The surface this binder covers on UPF0102 protein DEH02_18070, from Bacteroidota, is the exposed side of a helix and part of a neighboring strand. The helix is rich in polar and charged side chains, with a glycine near its end, while the strand offers hydrophobic ones. Everything said here about structures, binding and outcomes comes from computational prediction, not measurement.

The target's sequence is: MNEKKITGEIGEQHAVDHLRGKGYKILDLNWQCKHKEIDIIASNDKYLVIVEVKARTAPYLTEPEDAVTIKKQKFLIQAANEYIRIKNIDIETRFDIITVIFSGKTVLIDHIEDAFSPRVRNR

The starting design, a 66-residue minibinder, is: MVEILEETEEWVRFRKGKYTFFFNKKMLTLQVLRDNKSIAVFQIPDSNLSPEQLAEIGKEVIKKLQ

Folding the sequences together gives this model.
């Protein structure tokens, strides 16, 4: 439990740094409204980007990418709609998954843009 | 020749050649990006390094990974 909490918090910071490194602006972190929550909300010129962060310690035996369940997708869409309404957002919304993988002294980042679209990852 | 893209008290984003770098001054981590993808994130134990020094270190680590 302690390891899982620490990994999640550090993983979110790595995801924030990754987004900033790509030139995104961070609008909110760990946004909560009622029972809705979003890990990272970012933007660029084209998109409001709703980001779900997954943190994993290698080795792990799950799929090569962390899929978001249909239930979680619906949850994130509902949360994003609330954020959009409250903040009067008028740009297109994109949903991303960032997986942060801790492997010894190395951190690897797998960023899936537009993750709710059915597509095959490169490999 | 390093180009500073954006800097705050807590981080700096800069470019050299085809690489973009993001240094987190609080965590002392350097993220190296190329073609808008993260290549590596690693720890820098010295907070007094300049962006030029950080770029040199980052490129050396990337060469070792390849």
């Amino acid at each position: 439990m302690n390891e899982k909490k620490i990994t999640g918090e550090i993983g979110e910071q790595h995801a924030v740094d990754h987004l900033r490194g790509k030139g995104y602006k961070i609008l909110d972190l760990n946004w909560q409204c009622k029972h809705k929550e979003i890990d990272i909300i970012a933007s660029n010129d084209k998109y409001l980007v709703i980001v779900e962060v997954k943190a994993r310690t290698a080795p792990y035996l799950t799929e090569p990418e962390d899929a978001v369940t249909i239930k979680k997708q619906k949850f994130l869409i509902q949360a994003a709609n609330e954020y959009i309404r409250i903040k009067n957002i008028d740009i297109e919304t994109r949903f991303d998954i960032i997986t942060v993988i801790f492997s010894g002294k190395t951190v690897l980042i797998d960023h899936i843009e537009d993750a709710f679209s059915p597509r095959v990852r490169n490999r | 020749m390093v180009e500073i893209l954006e800097e705050t008290e807590e981080w700096v984003r800069f470019r050299k050649g085809k690489y973009t770098f993001f240094f987190n001054k609080k965590m002392l981590t350097l993220q190296v990006l190329r073609d808008n993808k993260s290549i590596a994130v690693f720890q820098i134990p010295d907070s007094n390094l300049s962006p030029e020094q950080l770029a040199e270190i980052g490129k050396e680590v990337i060469k070792k990974l390849q």

The binder meets the target mainly through its strands. Its W11, R13 and F22 gather around target R20 and G21, with F22 also touching target D17. Binder N24 and Q31 hydrogen-bond to target D17 and H18, respectively. Binder L33 and N36 meet target K22, M27 touches target Q13, and V41 pairs backbone to backbone with target V107. Each round mutates the baseline, meaning the best design so far.

What happens when Q31Y puts an aromatic ring on the binder's fourth strand? The variant far outperforms the start in silico and becomes the baseline. Where glutamine engages target H18, tyrosine hydrogen-bonds to target H14 and D17 and lies against both, as well as I109. Binder S38 takes over bonding to H18, while binder V41 loses its backbone bond. A ring tipped with a hydroxyl seems to suit a spot where polar helix meets hydrophobic strand.

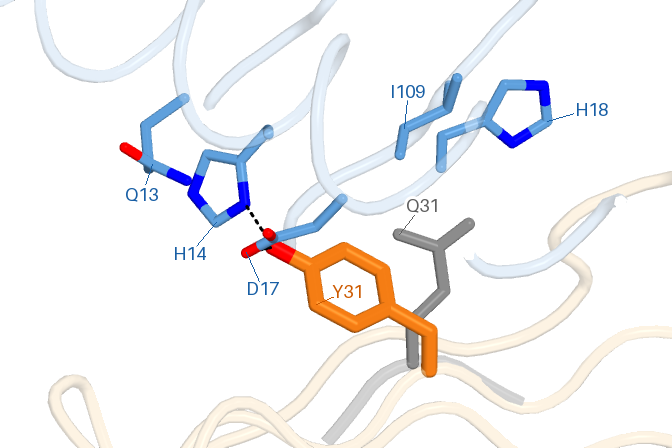
Q31Y near target H14, D17, H18 and I109, with the old side chain gray, the new one orange and target residues blue. Dashes in these pictures mark polar contacts in a single prediction; some don't hold up in repeat predictions, and the text doesn't count them.

How does R13Q/N36D fare, changing the second strand and a loop? It is strongly disfavored by the calculation. Arginine rests on target G21 and G23, whereas glutamine hydrogen-bonds to the G21 backbone. Aspartate keeps asparagine's backbone bond and packing with target K22. Lost packing or the more negative charge could be responsible, but the two mutations cannot be separated.

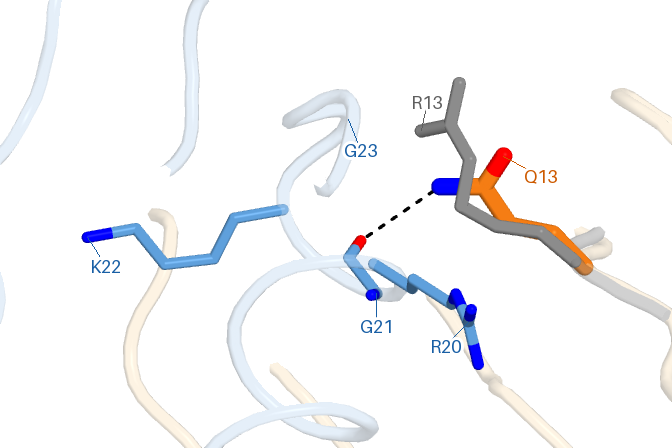
R13Q beside target R20, G21, K22 and G23.

And tyrosines on the third and fifth strands, N24Y/S38Y? This design is far less likely to bind, by the model. In the baseline, N24 hydrogen-bonds to target D17 and S38 to target H18. The variant cannot be placed reliably, so its contacts are unknown, though large rings may not fit where short polar groups do.

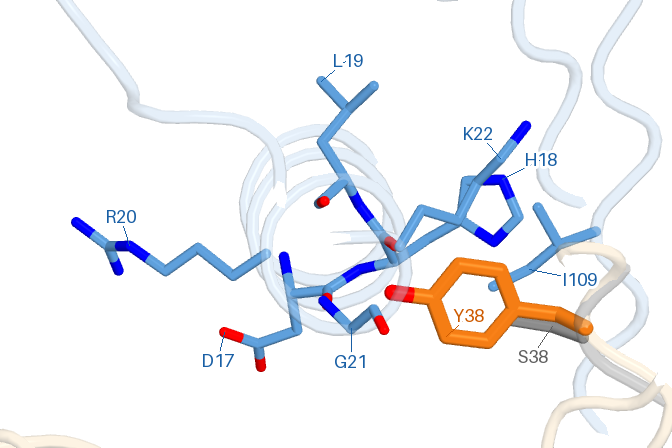
S38Y, laid onto the baseline's pose, near target D17, H18 and I109.

What if R13D reverses a charge on the second strand? The result is far inferior by the score. Arginine reaches target G21 and G23, but no dependable arrangement emerges with aspartate. It is shorter, and the backbone carbonyls at the end of a helix are plausibly poor neighbors for an acid.

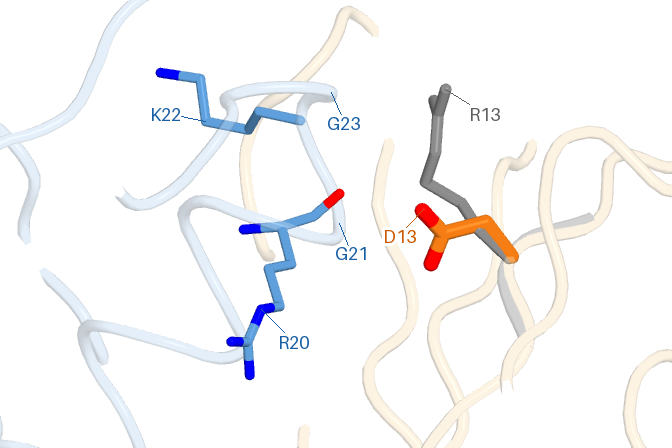
R13D, overlaid on the baseline's pose, beside target R20 through G23.

Suppose N36G/S38G strips away two side chains: what follows? The pair is predicted to destabilize the complex greatly. Binder G36 keeps the backbone bond to target K22 but loses the packing, and G38 only grazes target H18 and I109, without serine's hydrogen bond. Glycine's flexibility may add to the cost.

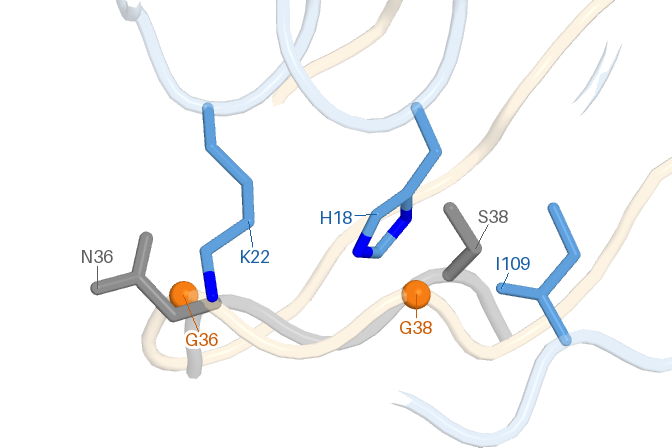
N36G/S38G with target H18, K22 and I109.

What does a longer polar side chain do, as in S38Q? It underperforms in silico by a wide margin. Glutamine still touches target I109 but lacks serine's hydrogen bond to target H18. Since this mutation comes alone, it suggests that the bond matters, and that a polar group needs the proper reach to make it.

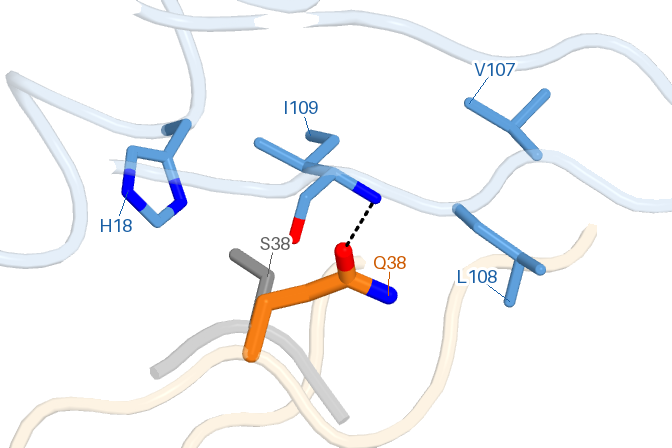
S38Q near target H18, V107, L108 and I109.

How about R34E/F42L, on the fourth and fifth strands? The calculation favors it, and both mutations join Q31Y in the baseline. Neither position keeps up contact with the target before or after, so the contacts do not explain the gain. An effect on the binder's own fold or charge is possible, and neither mutation can claim the credit alone.

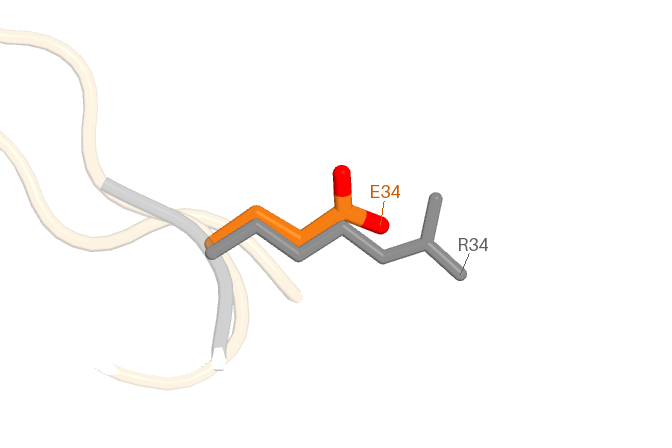
R34E, with no target residue close enough to draw.

Does trimming a loop residue with L49A matter? The variant is about level by the score, and the baseline keeps leucine. Neither side chain steadily touches the target, which fits the lack of effect.

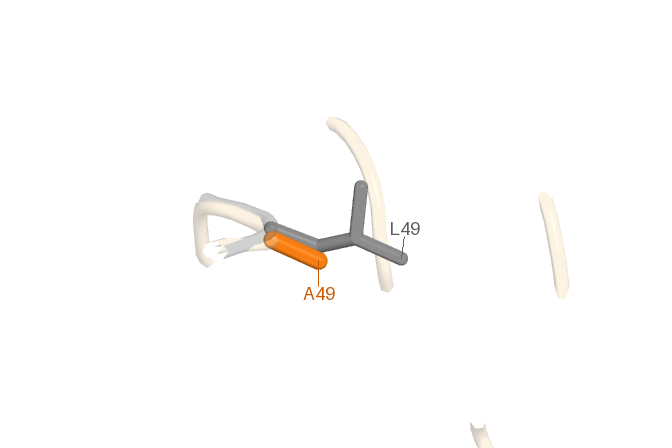
L49A, with no target residue within drawing range.

What comes of D35N/I57M, in a loop and the binder's helix? The design is about as likely to bind, by the model, and is not carried forward. Removing a charge and reshaping a hydrophobic side chain leaves both positions as before, without lasting target contact.

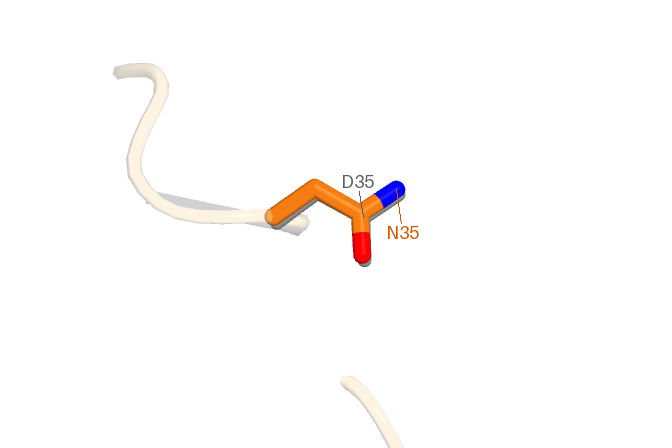
D35N, with no target residue near enough to show.

Where does N24S/K37R lead, on the third and fifth strands? It underperforms the baseline in silico. Asparagine hydrogen-bonds to target D17 and rests against it, while the shorter serine hardly reaches it. Binder position 37 has no steady contact either way, so the loss at D17 is the likelier cause, though it is not isolated.

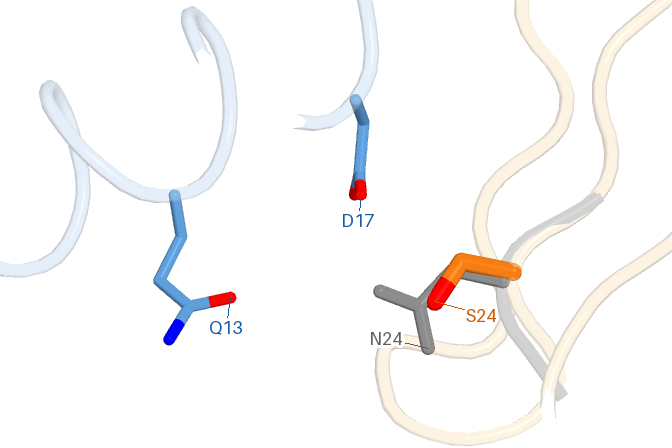
N24S beside target Q13 and D17.

What if F22N/Y31I replaces two aromatic residues on neighboring strands? The calculation heavily disfavors the pair. In the baseline, F22 covers target D17, R20 and G21, and Y31 spans target H14, D17 and I109. The variant has no trustworthy pose, perhaps because so much packing surface goes at once, along with the tyrosine hydroxyl.

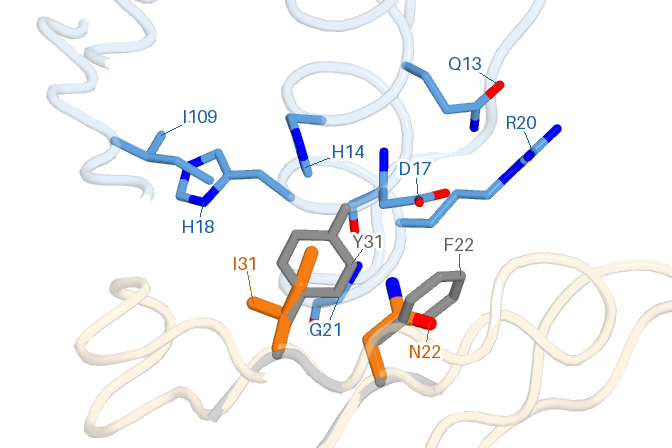
F22N/Y31I, laid onto the baseline's pose, near target H14, D17, R20, G21 and I109.

How does a positive charge do on the fourth strand, with Y31K? By the model, binding becomes much less likely. Lysine could in principle pair with target D17, yet the prediction settles on no clear placement. A flexible chain apparently cannot stand in for a rigid ring that both packs and presents a hydroxyl to target H14 and D17.

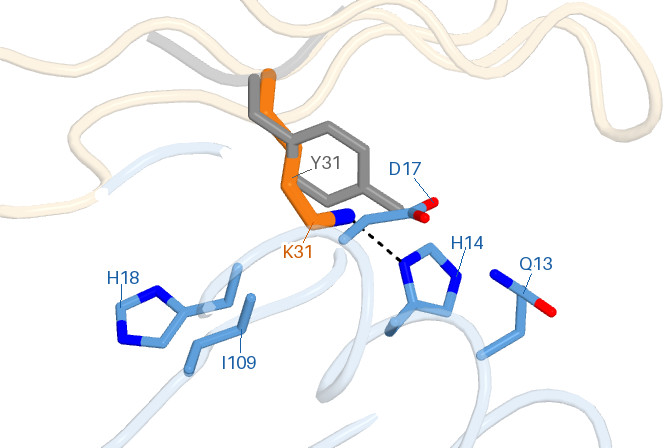
Y31K among target H14, D17, H18 and I109.

What is the effect of F22V/N36H, which shrinks one side chain and enlarges another? A large destabilization of the complex is predicted. Valine only skims target D17, R20 and G21, which phenylalanine covers. Histidine touches target K22 as asparagine does, but binder L33 loses its contact there. The missing bulk at binder position 22 is a reasonable suspect, although histidine may contribute.

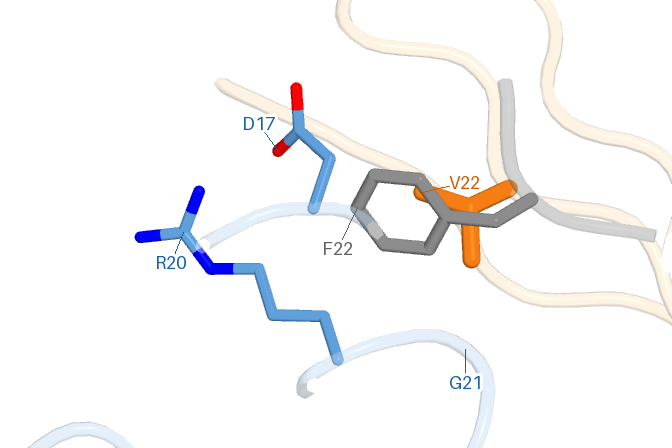
F22V facing target D17, R20 and G21.

And the chemically conservative pair R13K/N36S? It proves far inferior by the score. Baseline R13 lies against target G21 and N36 against target K22, while the variant's position is too uncertain to assign contacts. Keeping charge and polarity is evidently not enough, so shape may matter at one or both sites.

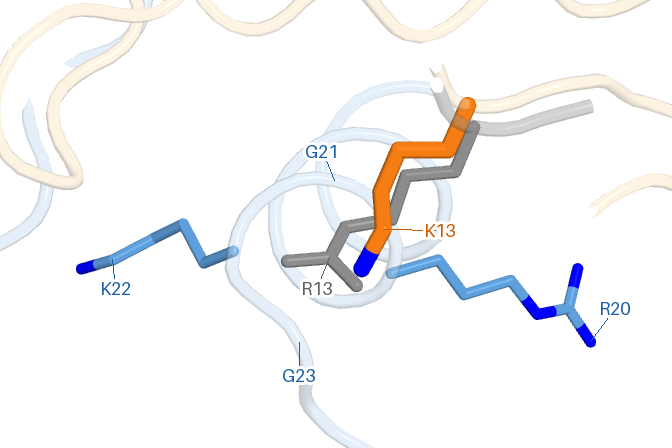
R13K near target R20, G21, K22 and G23.

What happens when F22L exchanges a ring for a branched chain? The calculation has no real preference, and phenylalanine stays. Leucine covers the same target residues, D17, R20 and G21, and binder R13 gains contact with target G23. This suggests that the site needs hydrophobic bulk with enough reach, and that it need not be aromatic.

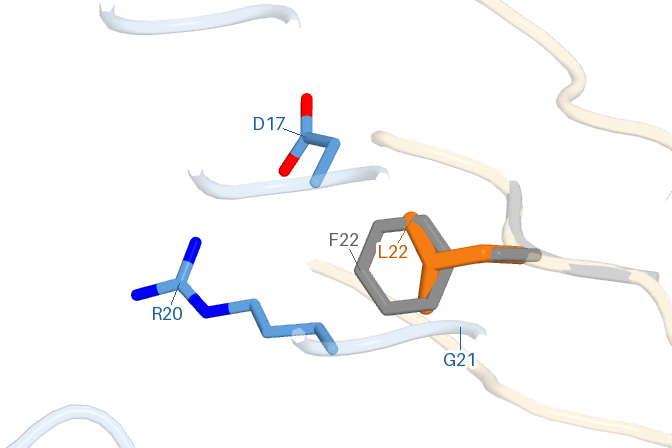
F22L facing target D17, R20 and G21.

How does the fifth strand take S38T/V41W? The variant is inferior by the score. Threonine preserves serine's contacts with target H18 and I109. Tryptophan keeps valine's contact with target V107 but trades I109 for H14 and T106, while binder Y31 stops packing against H14. The large ring may intrude on the tyrosine's site, though a cost from threonine cannot be excluded.

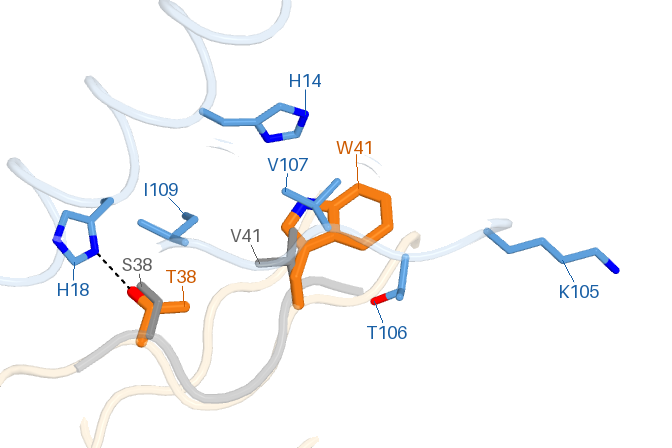
S38T/V41W with target H14, H18, T106, V107 and I109.

What about N24Y/V41L, enlarging side chains on two strands? It greatly underperforms in silico. Baseline N24 bonds to target D17 and V41 sits against target V107 and I109, but the variant yields no reliable complex to compare. Both designs containing N24Y fare badly, which casts suspicion on that tyrosine without isolating it.

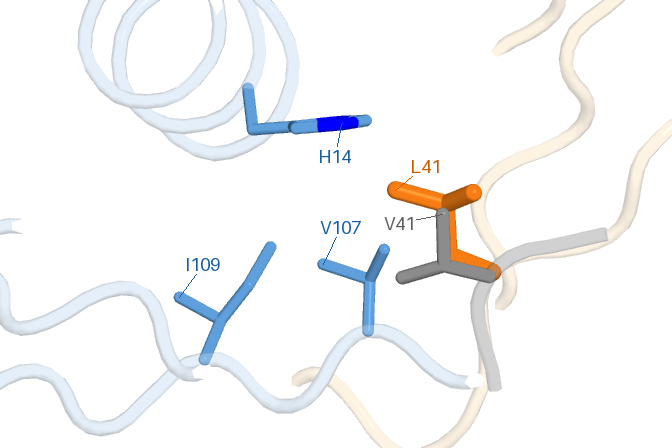
V41L, overlaid on the baseline's pose, near target H14, V107 and I109.

What does a small hydrophobic residue do on the fourth strand, with Y31V? It is strongly disfavored by the calculation. Tyrosine's hydrogen bonds and packing give way to a glancing contact with target D17, and binder V41 loses touch with target I109. Like the other alternatives at this position, valine lacks the combination of ring and hydroxyl that seems to matter.

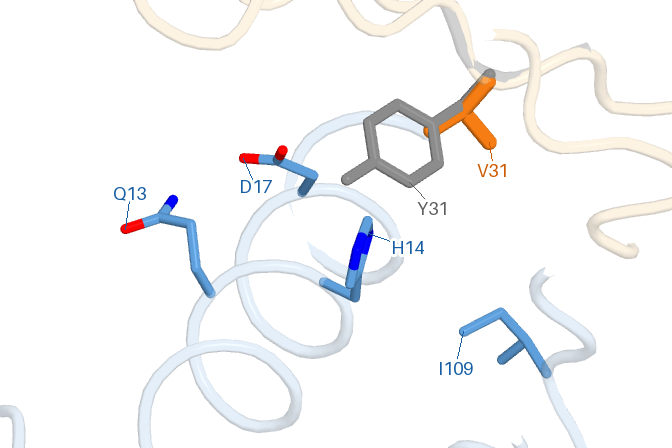
Y31V near target Q13, H14, D17 and I109.

And if N24M/S38V makes two polar positions hydrophobic? The model finds this design far less likely to bind. Neither new side chain can reproduce the baseline's hydrogen bonds to target D17 and H18. That is a plausible cause, although no convincing pose is available to check it.

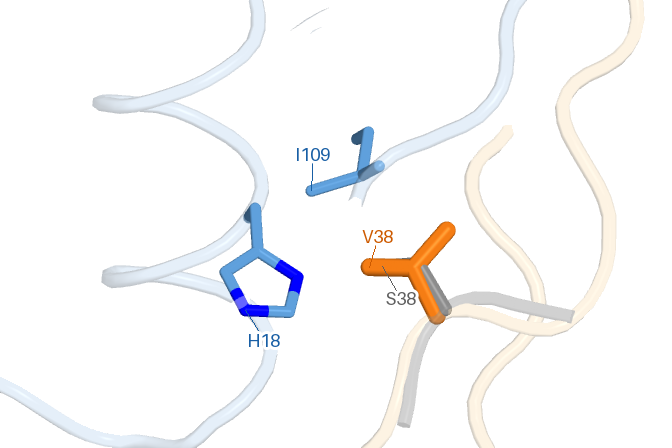
S38V, laid onto the baseline's pose, beside target H18 and I109.

The best design overall is therefore Q31Y/R34E/F42L, which far outperforms the start in silico and has a confidently predicted interface.

Its sequence is: MVEILEETEEWVRFRKGKYTFFFNKKMLTLYVLEDNKSIAVLQIPDSNLSPEQLAEIGKEVIKKLQ

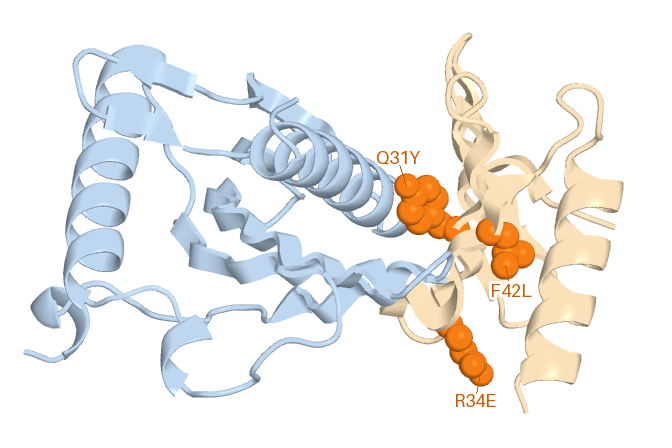
The whole final complex, with the target pale blue, the binder pale orange and the Q31Y/R34E/F42L side chains as orange spheres.

What, then, does this target want from a binder? The predictions favor tyrosine at binder position 31, hydrogen-bonding to target H14 and D17 while resting on I109. Around it they favor short polar side chains, N24 for target D17 and S38 for target H18. Binder position 22 takes phenylalanine or leucine over target D17, R20 and G21, and a compact V41 suits target V107 and I109. Binder W11, R13, L33 and N36 cover the end of the target helix, though W11 and L33 are never varied. Away from the interface, R34E/F42L is favored as a pair.

The predictions argue against replacing Y31, putting aspartate at binder position 13 or lengthening S38 to glutamine. With less certainty, because those mutations come in pairs, they also discourage small residues at 22, bulky ones at 41, and changes at 24 or 38 that give up the hydrogen bonds to the target helix.